Engineer: The target is a LemA family protein from Comamonadaceae: MRSRSLVLLLLVLLSGCGYRDFQQLDAERQAAWAALTPLYQQRTALLTNLLTASRPLPGIDPAQLVRLAEARVQAIALPATPALPEDAALLQRHTAAQAALGAALAPVLQAARRAPGLQPLSGQFDGLENRITVARKRYELATQRYNSLVDSFPSSLTARVLGLGPRPILGDPQP

The starting design is a 65-residue minibinder: RLLEILKRRKSAILIIIEQRFQRKAKKIVEEAAKSGGSSEEVEEAIEKLEKLVKELQDQKRIIEK

Predicted complex (target, then binder):
């Protein structure tokens, strides 16, 4: 039995190489969330323009505008604060609210693309949706990397000693 | 630290506000649907929902300072 080899391995892990990786990946996760926050705010702010401009158009279903206006309320009610991704339940509800907003937005944007006066506005939403998609993926990747260290030997021993647990993922959107 | 306790209180307040405003928004939509969804009722519903957004933003500003 080579208990001295195990002790030396644990000492190498505890000498800090694993701790710095956890700290860096958690910082990357928080930075990705900070980048995502203003994009969600821009989307909900830009909806005022879309709702106003879409009302007189004959190609847009009025019920879809009501659903979009409601989804905007739901999304704003749970703001993207710096602390929100530390609470799994709040993060899941926030993700679901933002996904429901995106789902309500899609048919209105589809109709807006057919309206000549709304093409610049629908283009702004397209660019914003692409940026949201990229920022969400950046958050997911950083969180997955962090959680892999929490769950994978040998860094899992460092996580247990330091009391570090997995960080909440964005989760599946639910209507 | 005190920071952890303050973060938990802020989260609880945000949940209460979220649930209240979700119920208000859902009620506005249900009232418009029960009335048959005429264009006048749709416009009124959207106006109420936009007022609700303003009220929500005002309450959030108070909490966040």
């Amino acid at each position: 039995m080579r208990s001295r080899s195990l002790v030396l391995l644990l000492l190498v892990l505890l000498s800090g190489c694993g701790y710095r990786d956890f700290q860096q990946l958690d910082a990357e996760r928080q930075a990705a969330w900070a980048a995502l926050t203003p994009l969600y705010q821009q989307r909900t702010a830009l909806l005022t323009n879309l709702l106003t401009a879409s009302r007189p158009l004959p190609g847009i279903d009025p019920a879809q505008l009501v659903r979009l206006a409601e989804a905007r309320v739901q999304a704003i009610a749970l703001p993207a604060t710096p602390a929100l991704p530390e609470d799994a339940a709040l993060l899941q509800r926030h993700t679901a609210a933002q996904a429901a907003l995106g789902a309500a937005l899609a048919p209105v944007l589809q109709a807006a693309r057919r309206a000549p006066g709304l093409q610049p506005l629908s283009g702004q939403f397209d660019g914003l949706e692409n940026r949201i998609t990229v920022a969400r993926k950046r958050y997911e990747l950083a969180t997955q990397r962090y959680n892999s260290l929490v769950d994978s030997f040998p860094s899992s021993l460092t996580a247990r000693v330091l009391g570090l647990g997995p960080r909440p993922i964005l989760g599946d959107p639910q209507p | 630290r005190l920071l952890e306790i303050l973060k938990r209180r802020k989260s609880a307040i945000l949940i209460i506000i979220e649930q209240r405003f979700q119920r208000k928004a859902k009620k506005i939509v249900e009232e418009a649907a029960k009335s048959g969804g005429s264009s006048e009722e749709v416009e009124e519903a959207i106006e109420k929902l936009e007022k609700l957004v303003k009220e929500l933003q005002d309450q959030k500003r108070i909490i966040e300072k």

Where do they meet?

Analyst: Two binder helices lie against a mostly helical target surface. The target's Val66, Ala69, Val73 and Ile76 form a nonpolar strip, with Arg55 near one end and Pro79 and Arg93 toward the other. Every structure here, and every gain, loss or tie, is computed rather than measured.

Engineer: The opening round puts glutamate in place of the binder's Gln57 and glutamine in place of Lys60. What happens?

Analyst: Gln57 grazes target Ile76, while Lys60 hydrogen-bonds to that residue's backbone and rests on target Pro79. Predicted binding is much stronger, making this the incumbent. Both new residues keep those contacts. Less positive charge may suit a site bordered by arginines, but neither change is isolated.

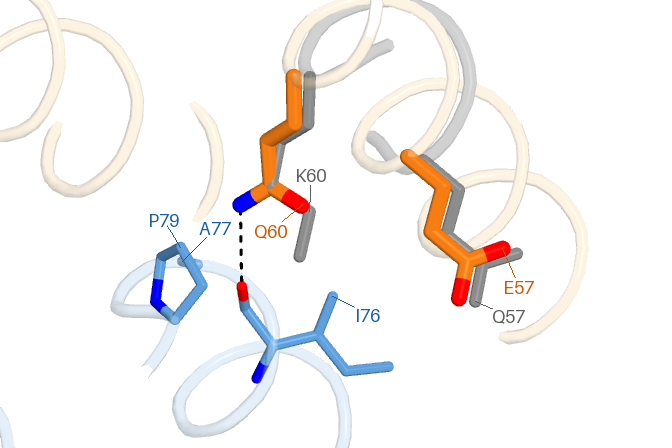
Glutamine in place of Lys60 and glutamate in place of Gln57 near target Ile76, Ala77 and Pro79, with old side chains gray, new ones orange and target residues blue. Dashes in these pictures mark polar contacts in a single prediction; the text follows the consensus of the predictions, so the two can differ.

Engineer: What about serine in place of Ala25, leucine in place of Val29, alanine in place of Leu49 and methionine in place of Leu56?

Analyst: Together the old residues cover the target's strip from Val66 to Ala77. The variant is far less likely to bind, by the model. No reliable placement emerges, so disrupted nonpolar packing is only a guess.

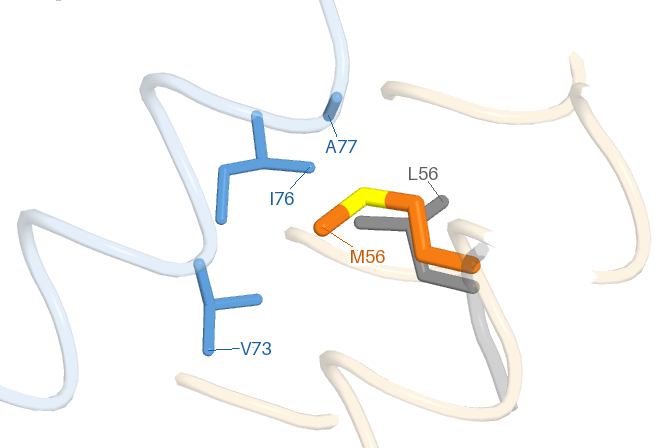
Methionine in place of Leu56, with target Val73, Ile76 and Ala77.

Engineer: And leucine in place of Glu50, alone?

Analyst: Glu50 skims target Leu51 and Arg72. The change is predicted to be neutral and is dropped. Leucine also comes near target Thr48 and Arg55, but apparently sits too loosely to help.

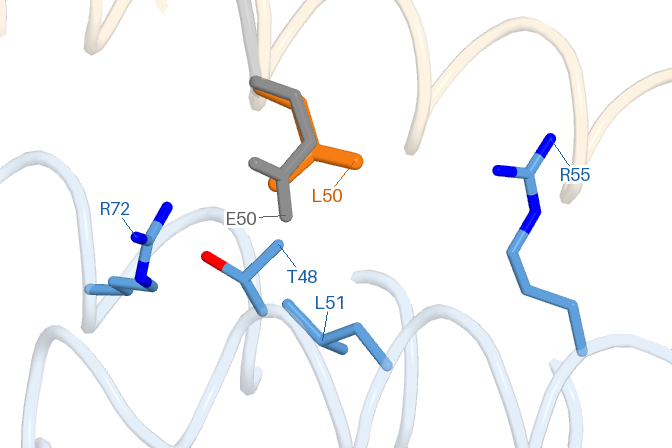
Leucine in place of Glu50, with target Thr48, Leu51, Arg55 and Arg72.

Engineer: How does leucine in place of Glu64 fare?

Analyst: Glu64, near the binder's tail, has no lasting target contact. The variant outperforms in silico and becomes the incumbent. Leucine settles against target Thr81, and binder Val53 picks up target Arg72. A nonpolar side chain probably extends the interface's edge.

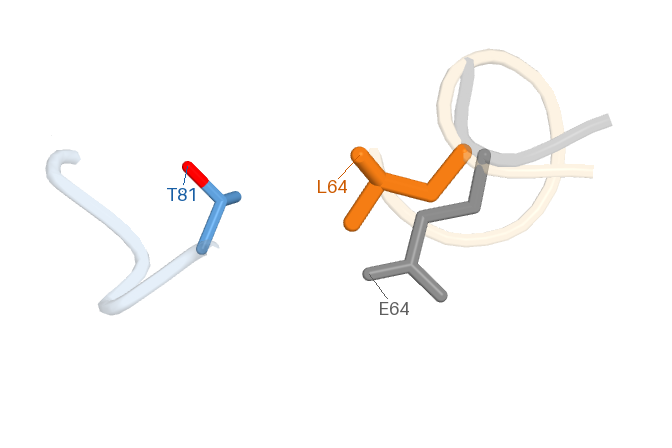
Leucine in place of Glu64, with target Thr81.

Engineer: Next come aspartate in place of Glu18, histidine in place of Lys26, serine in place of Ile46 and leucine in place of Val53.

Analyst: On the target, Glu18 pairs with Arg93, Lys26 brushes Glu70 and Gln74, Ile46 lies on Arg55, Leu65 and Val66, and Val53 meets Arg72, Val73 and Ile76. The set is predicted to weaken binding greatly. Asp18 and Leu53 keep their partners, but Ser46 hardly reaches its patch and binder Ala25 leaves target Val73. That lost packing may contribute.

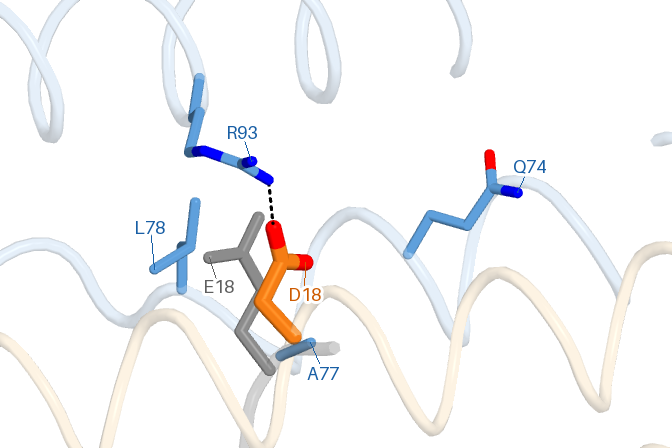
Aspartate in place of Glu18, with target Gln74, Ala77, Leu78 and Arg93.

Engineer: Suppose we take glutamate in place of Ile5, leucine in place of Glu43, alanine in place of Val53 and valine in place of Leu56?

Analyst: Ile5 has no steady partner. Glu43 forms a salt bridge with target Arg55, while Val53 and Leu56 share target Ile76. Predicted binding is about the same, so the incumbent stays. Leu43 still leans on the arginine, Ala53 loosens its hold, and Val56 keeps its contacts. The salt bridge looks dispensable.

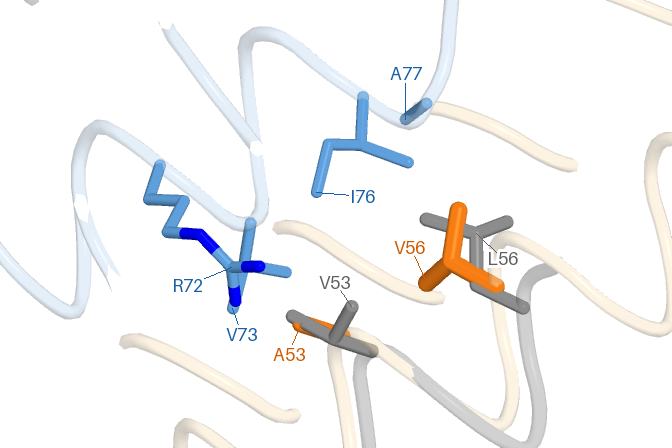
Valine in place of Leu56 and alanine in place of Val53, with target Arg72, Val73, Ile76 and Ala77.

Engineer: What of serine in place of Lys26, glutamine in place of Ile46, serine in place of Leu49 and isoleucine in place of Val53?

Analyst: Leu49 covers target Ala69, Glu70 and Val73, between the patches under Ile46 and Val53, and Lys26 is peripheral. This round ties in silico and is set aside. Ser49 gives up packing, but Gln46 hydrogen-bonds to target Thr52 and Arg55, and Ser26 to target Glu70. Those bonds may offset the loss.

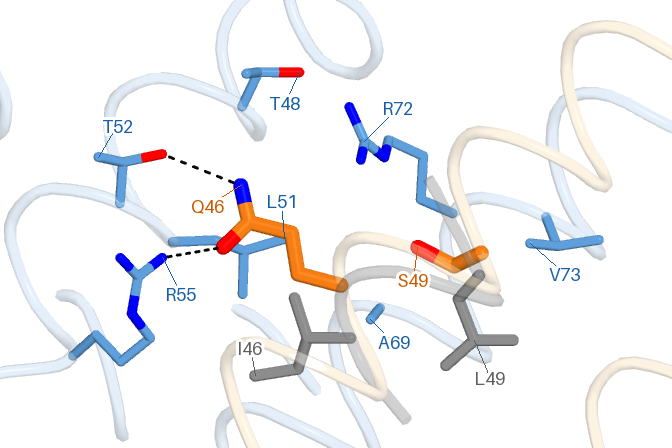
Glutamine in place of Ile46 and serine in place of Leu49, with target Leu51, Thr52, Arg55, Ala69 and Val73.

Engineer: And phenylalanine in place of Leu49, with aspartate in place of Glu50?

Analyst: Leu49 sits on the strip, and Glu50 lightly touches the area around target Leu51. The pair underperforms in silico. Phenylalanine reaches no new partner, and aspartate only grazes target Arg55. The ring may fit poorly, though either change could be responsible.

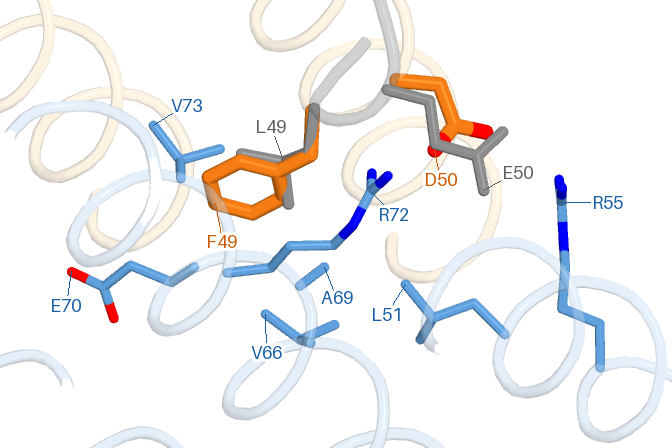
Phenylalanine in place of Leu49 and aspartate in place of Glu50, with target Arg55, Ala69, Glu70 and Val73.

Engineer: Now glutamate in place of Ser11, arginine in place of Glu18, valine in place of Ile46 and asparagine in place of Gln60?

Analyst: On the target, Ser11 skims Leu90, Glu18 pairs with Arg93, Ile46 covers Leu65 and Val66, and Gln60 bonds to the backbone of Ile76 and Ala77. The combination is predicted to be strongly deleterious. Arg18 forfeits the salt bridge, Asn60 loses the Ala77 bond, and binder Ile15 leaves target Leu90, while Val46 keeps its partners. Several small losses may add up.

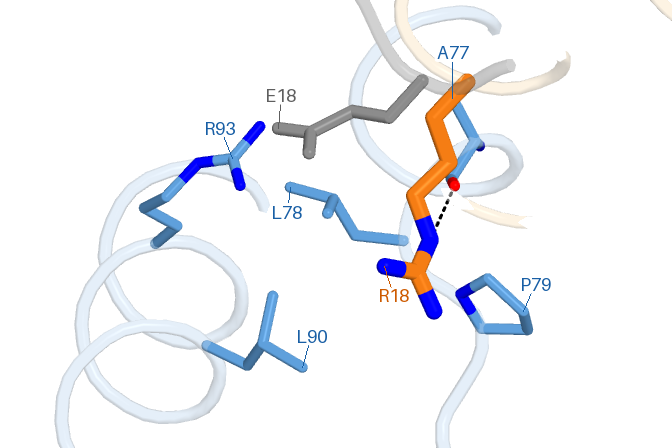
Arginine in place of Glu18, with target Ala77, Leu78, Pro79, Leu90 and Arg93.

Engineer: How about arginine in place of Lys26, methionine in place of Leu49, alanine in place of Glu50 and isoleucine in place of Gln60?

Analyst: Lys26 and Glu50 make glancing contacts, Leu49 lies on the strip, and Gln60 holds the target's backbone. The variant is about as likely to bind, by the model, and is not kept. Flexible Met49 preserves the packing. Arg26 gains a salt bridge to target Glu70, perhaps balancing the hydrogen bonds that Ile60 cannot make.

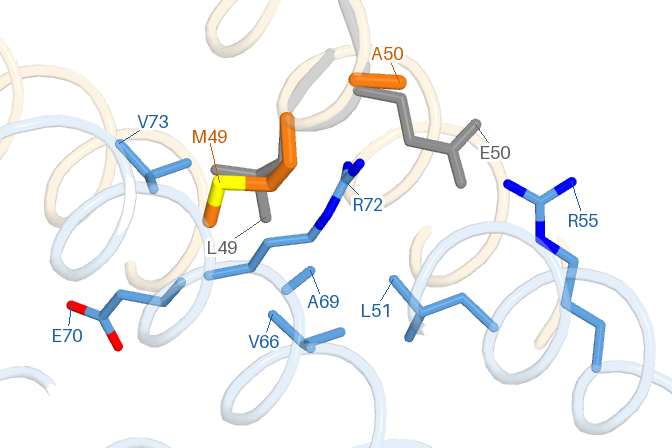
Methionine in place of Leu49 and alanine in place of Glu50, with target Leu51, Ala69, Glu70 and Val73.

Engineer: What follows from isoleucine in place of Val29 and lysine in place of Leu56?

Analyst: Val29 rests on target Val66 and Glu70, and Leu56 on target Ile76 and Ala77. Predicted binding is far weaker, with no dependable docking position. Putting a charge against that nonpolar patch is a plausible cause, but isoleucine cannot be cleared.

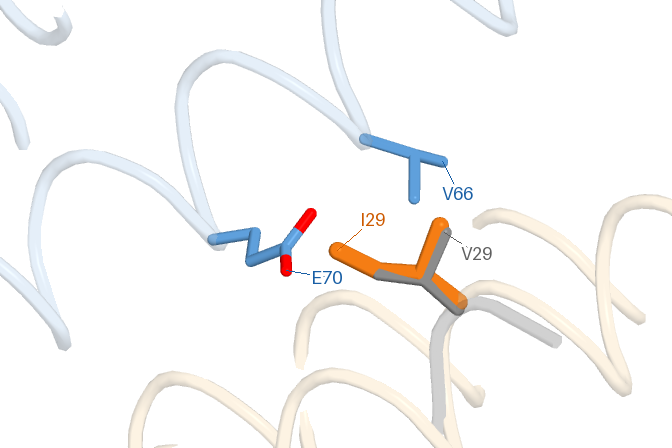
Isoleucine in place of Val29, overlaid on the earlier design's pose, with target Val66 and Glu70.

Engineer: Consider leucine in place of each of Val42, Glu43 and Glu50, plus valine in place of Ile46.

Analyst: Val42 touches target Pro62 and Val66, and the other three cluster around target Arg55. The set is predicted to strengthen binding and becomes the incumbent. On the target, Leu42 adds Ala63, Leu43 adds Pro62, and Leu50 now presses on Leu51. Binder Glu47 takes over the Arg55 salt bridge. Broader nonpolar coverage probably helps, and since Leu50 alone ties, the combination may matter.

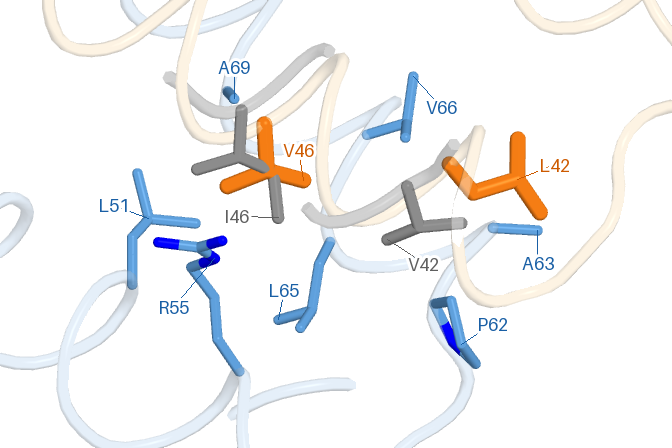
Valine in place of Ile46 and leucine in place of Val42, with target Arg55, Pro62, Ala63, Leu65 and Val66.

Engineer: Then methionine in place of Glu18, arginine in place of Val29, aspartate in place of Leu43 and tyrosine in place of Gln60?

Analyst: On the target, these meet Arg93, Val66, Arg55 and Pro79 respectively, among other partners. The round is predicted to be neutral, leaving the incumbent standing. Met18 loses a salt bridge, while Arg29 forms one with target Glu70 and Asp43 with target Arg55. Tyr60 bonds to the backbone of target Ala77. Gains and losses seem to cancel.

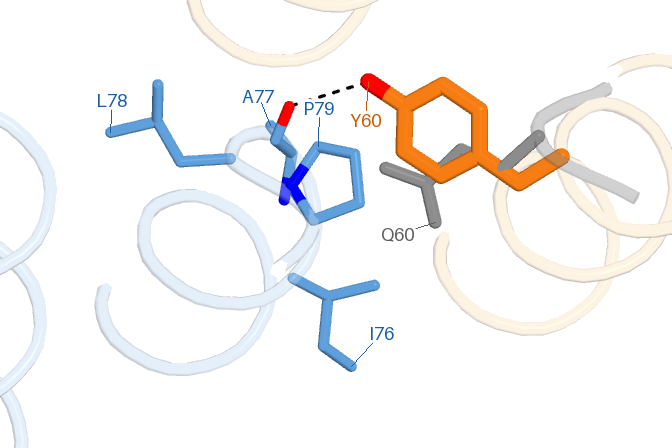
Tyrosine in place of Gln60, with target Ile76, Ala77, Leu78 and Pro79.

Engineer: And leucine in place of Gln22, with phenylalanine in place of Leu43?

Analyst: Gln22 lies against target Gln74, and Leu43 against target Arg55 and Pro62. Predicted binding is essentially unchanged, so neither is kept. Leu22 retains its partner. The ring reaches target Leu65, but binder Val46 slips off Arg55, which may make it an even trade.

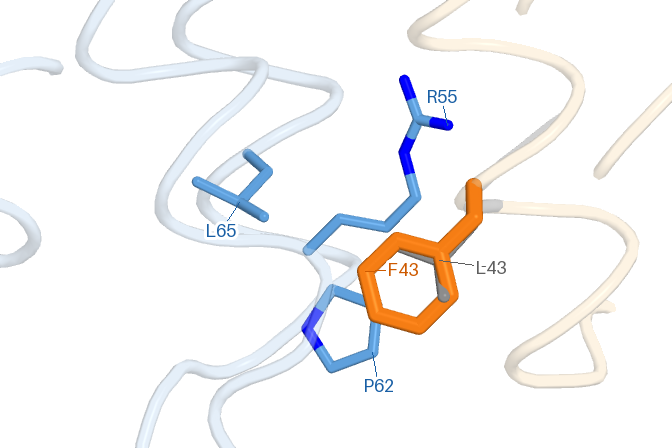
Phenylalanine in place of Leu43, with target Arg55, Pro62 and Leu65.

Engineer: What about aspartate in place of Val46 and isoleucine in place of Leu56?

Analyst: Val46 covers target Arg55, Leu65 and Val66, and Leu56 covers target Ile76 and Ala77. This variant is less likely to bind, by the model. Ile56 keeps its contacts. Asp46 pairs with Arg55 but abandons the nonpolar patch, and binder Leu43, Glu47 and Leu50 lose contacts too. The new salt bridge probably cannot repay that.

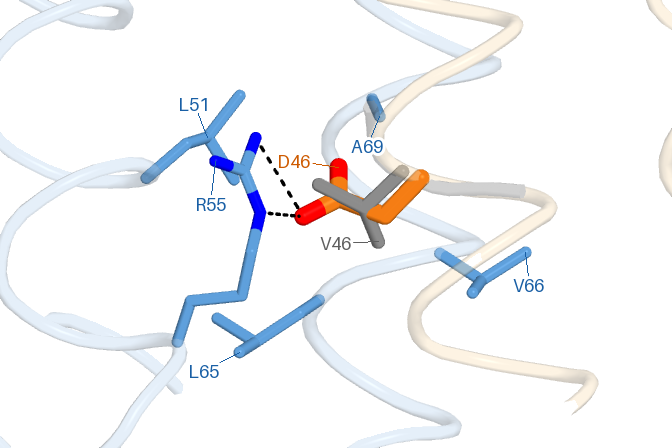
Aspartate in place of Val46, with target Leu51, Arg55, Leu65 and Val66.

Engineer: Take alanine in place of Val29, glutamate in place of Leu49, histidine in place of Val53 and isoleucine in place of Gln60.

Analyst: The first three line the target's strip, and Gln60 bonds to the backbone at its end. The variant underperforms badly in silico, and its position on the target is uncertain. Glu49 would face target Glu70, so repulsion and lost packing are reasonable suspects.

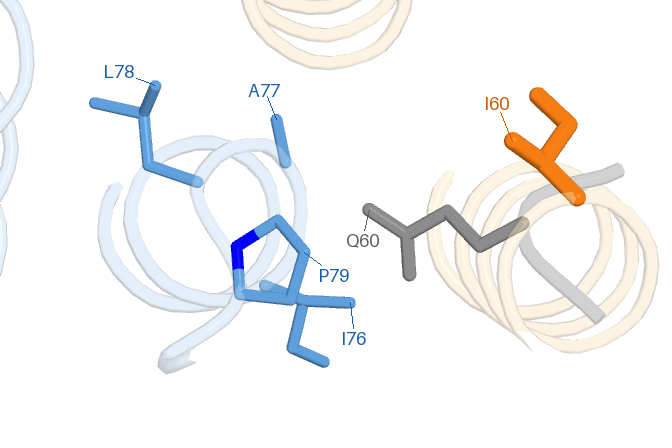
Isoleucine in place of Gln60, overlaid on the earlier design's pose, with target Ile76, Ala77, Leu78 and Pro79.

Engineer: And glutamate in place of Ser11, arginine in place of Glu18, alanine in place of Phe21 and aspartate in place of Lys51?

Analyst: On the target, Ser11 brushes Leu90, Glu18 pairs with Arg93, and Phe21 grazes Val73. Binder Lys51 has no stable contact. The set is predicted to be beneficial and becomes the incumbent. Arg18 lies on target Ala77 and Pro79, and binder Gln22 gains a backbone hydrogen bond with target Gln74, while Ile15 and Leu56 lose their packing. The contacts don't explain the gain, and Glu11 and Arg18 also appear in an earlier losing round.

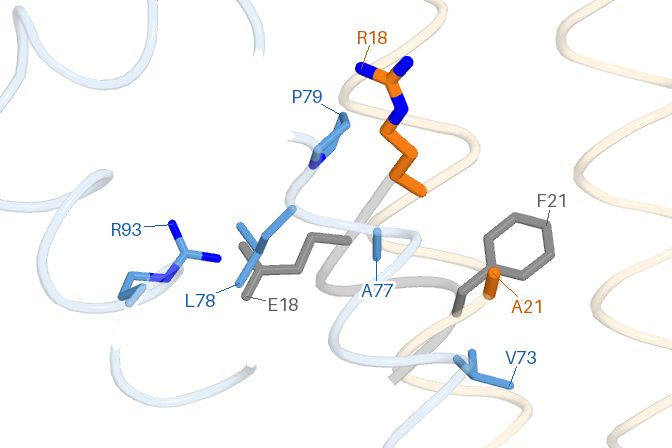
Arginine in place of Glu18 and alanine in place of Phe21, with target Val73, Ala77, Pro79 and Arg93.

Engineer: Which design is best overall?

Analyst: That last incumbent, with a confidently modelled interface and far stronger predicted binding than the start: RLLEILKRRKEAILIIIRQRAQRKAKKIVEEAAKSGGSSEELLEAVEKLLDLVKELEDQQRIILK

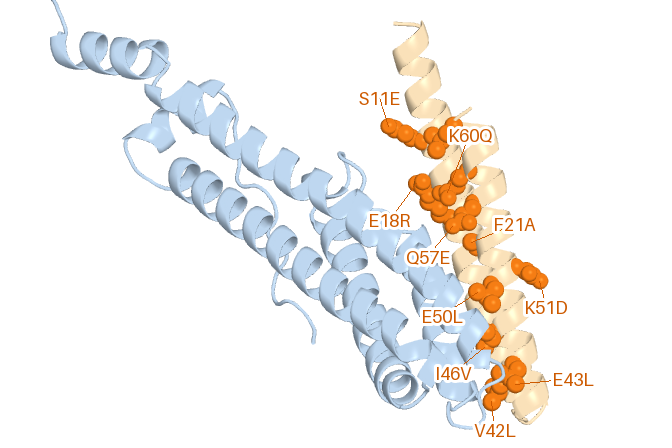
The final complex, with the target pale blue, the binder pale orange and side chains that differ from the start as orange spheres.

Engineer: So what does this target want?

Analyst: The predictions favor nonpolar coverage of its strip by binder Ala25, Val29, Leu49, Leu52 and Val53, extended toward target Leu51, Pro62 and Leu65 by leucines at binder positions 42, 43 and 50 and valine at 46. Polar partners suit the edges, with Glu47 beside target Arg55 and Gln22 beside target Gln74, while Arg18 packs against target Pro79. Gln60 and Leu64 arrive in improving rounds, though neither is a prominent contact in the final model.

The predictions discourage acids at binder positions 46 and 49, lysine at 56, and phenylalanine at 49 paired with aspartate at 50. Polar residues at 46 and 49 can tie when new hydrogen bonds accompany them, but extra salt bridges do not reliably help. Most of these lessons come from grouped changes, so they apply more firmly to combinations than to single residues.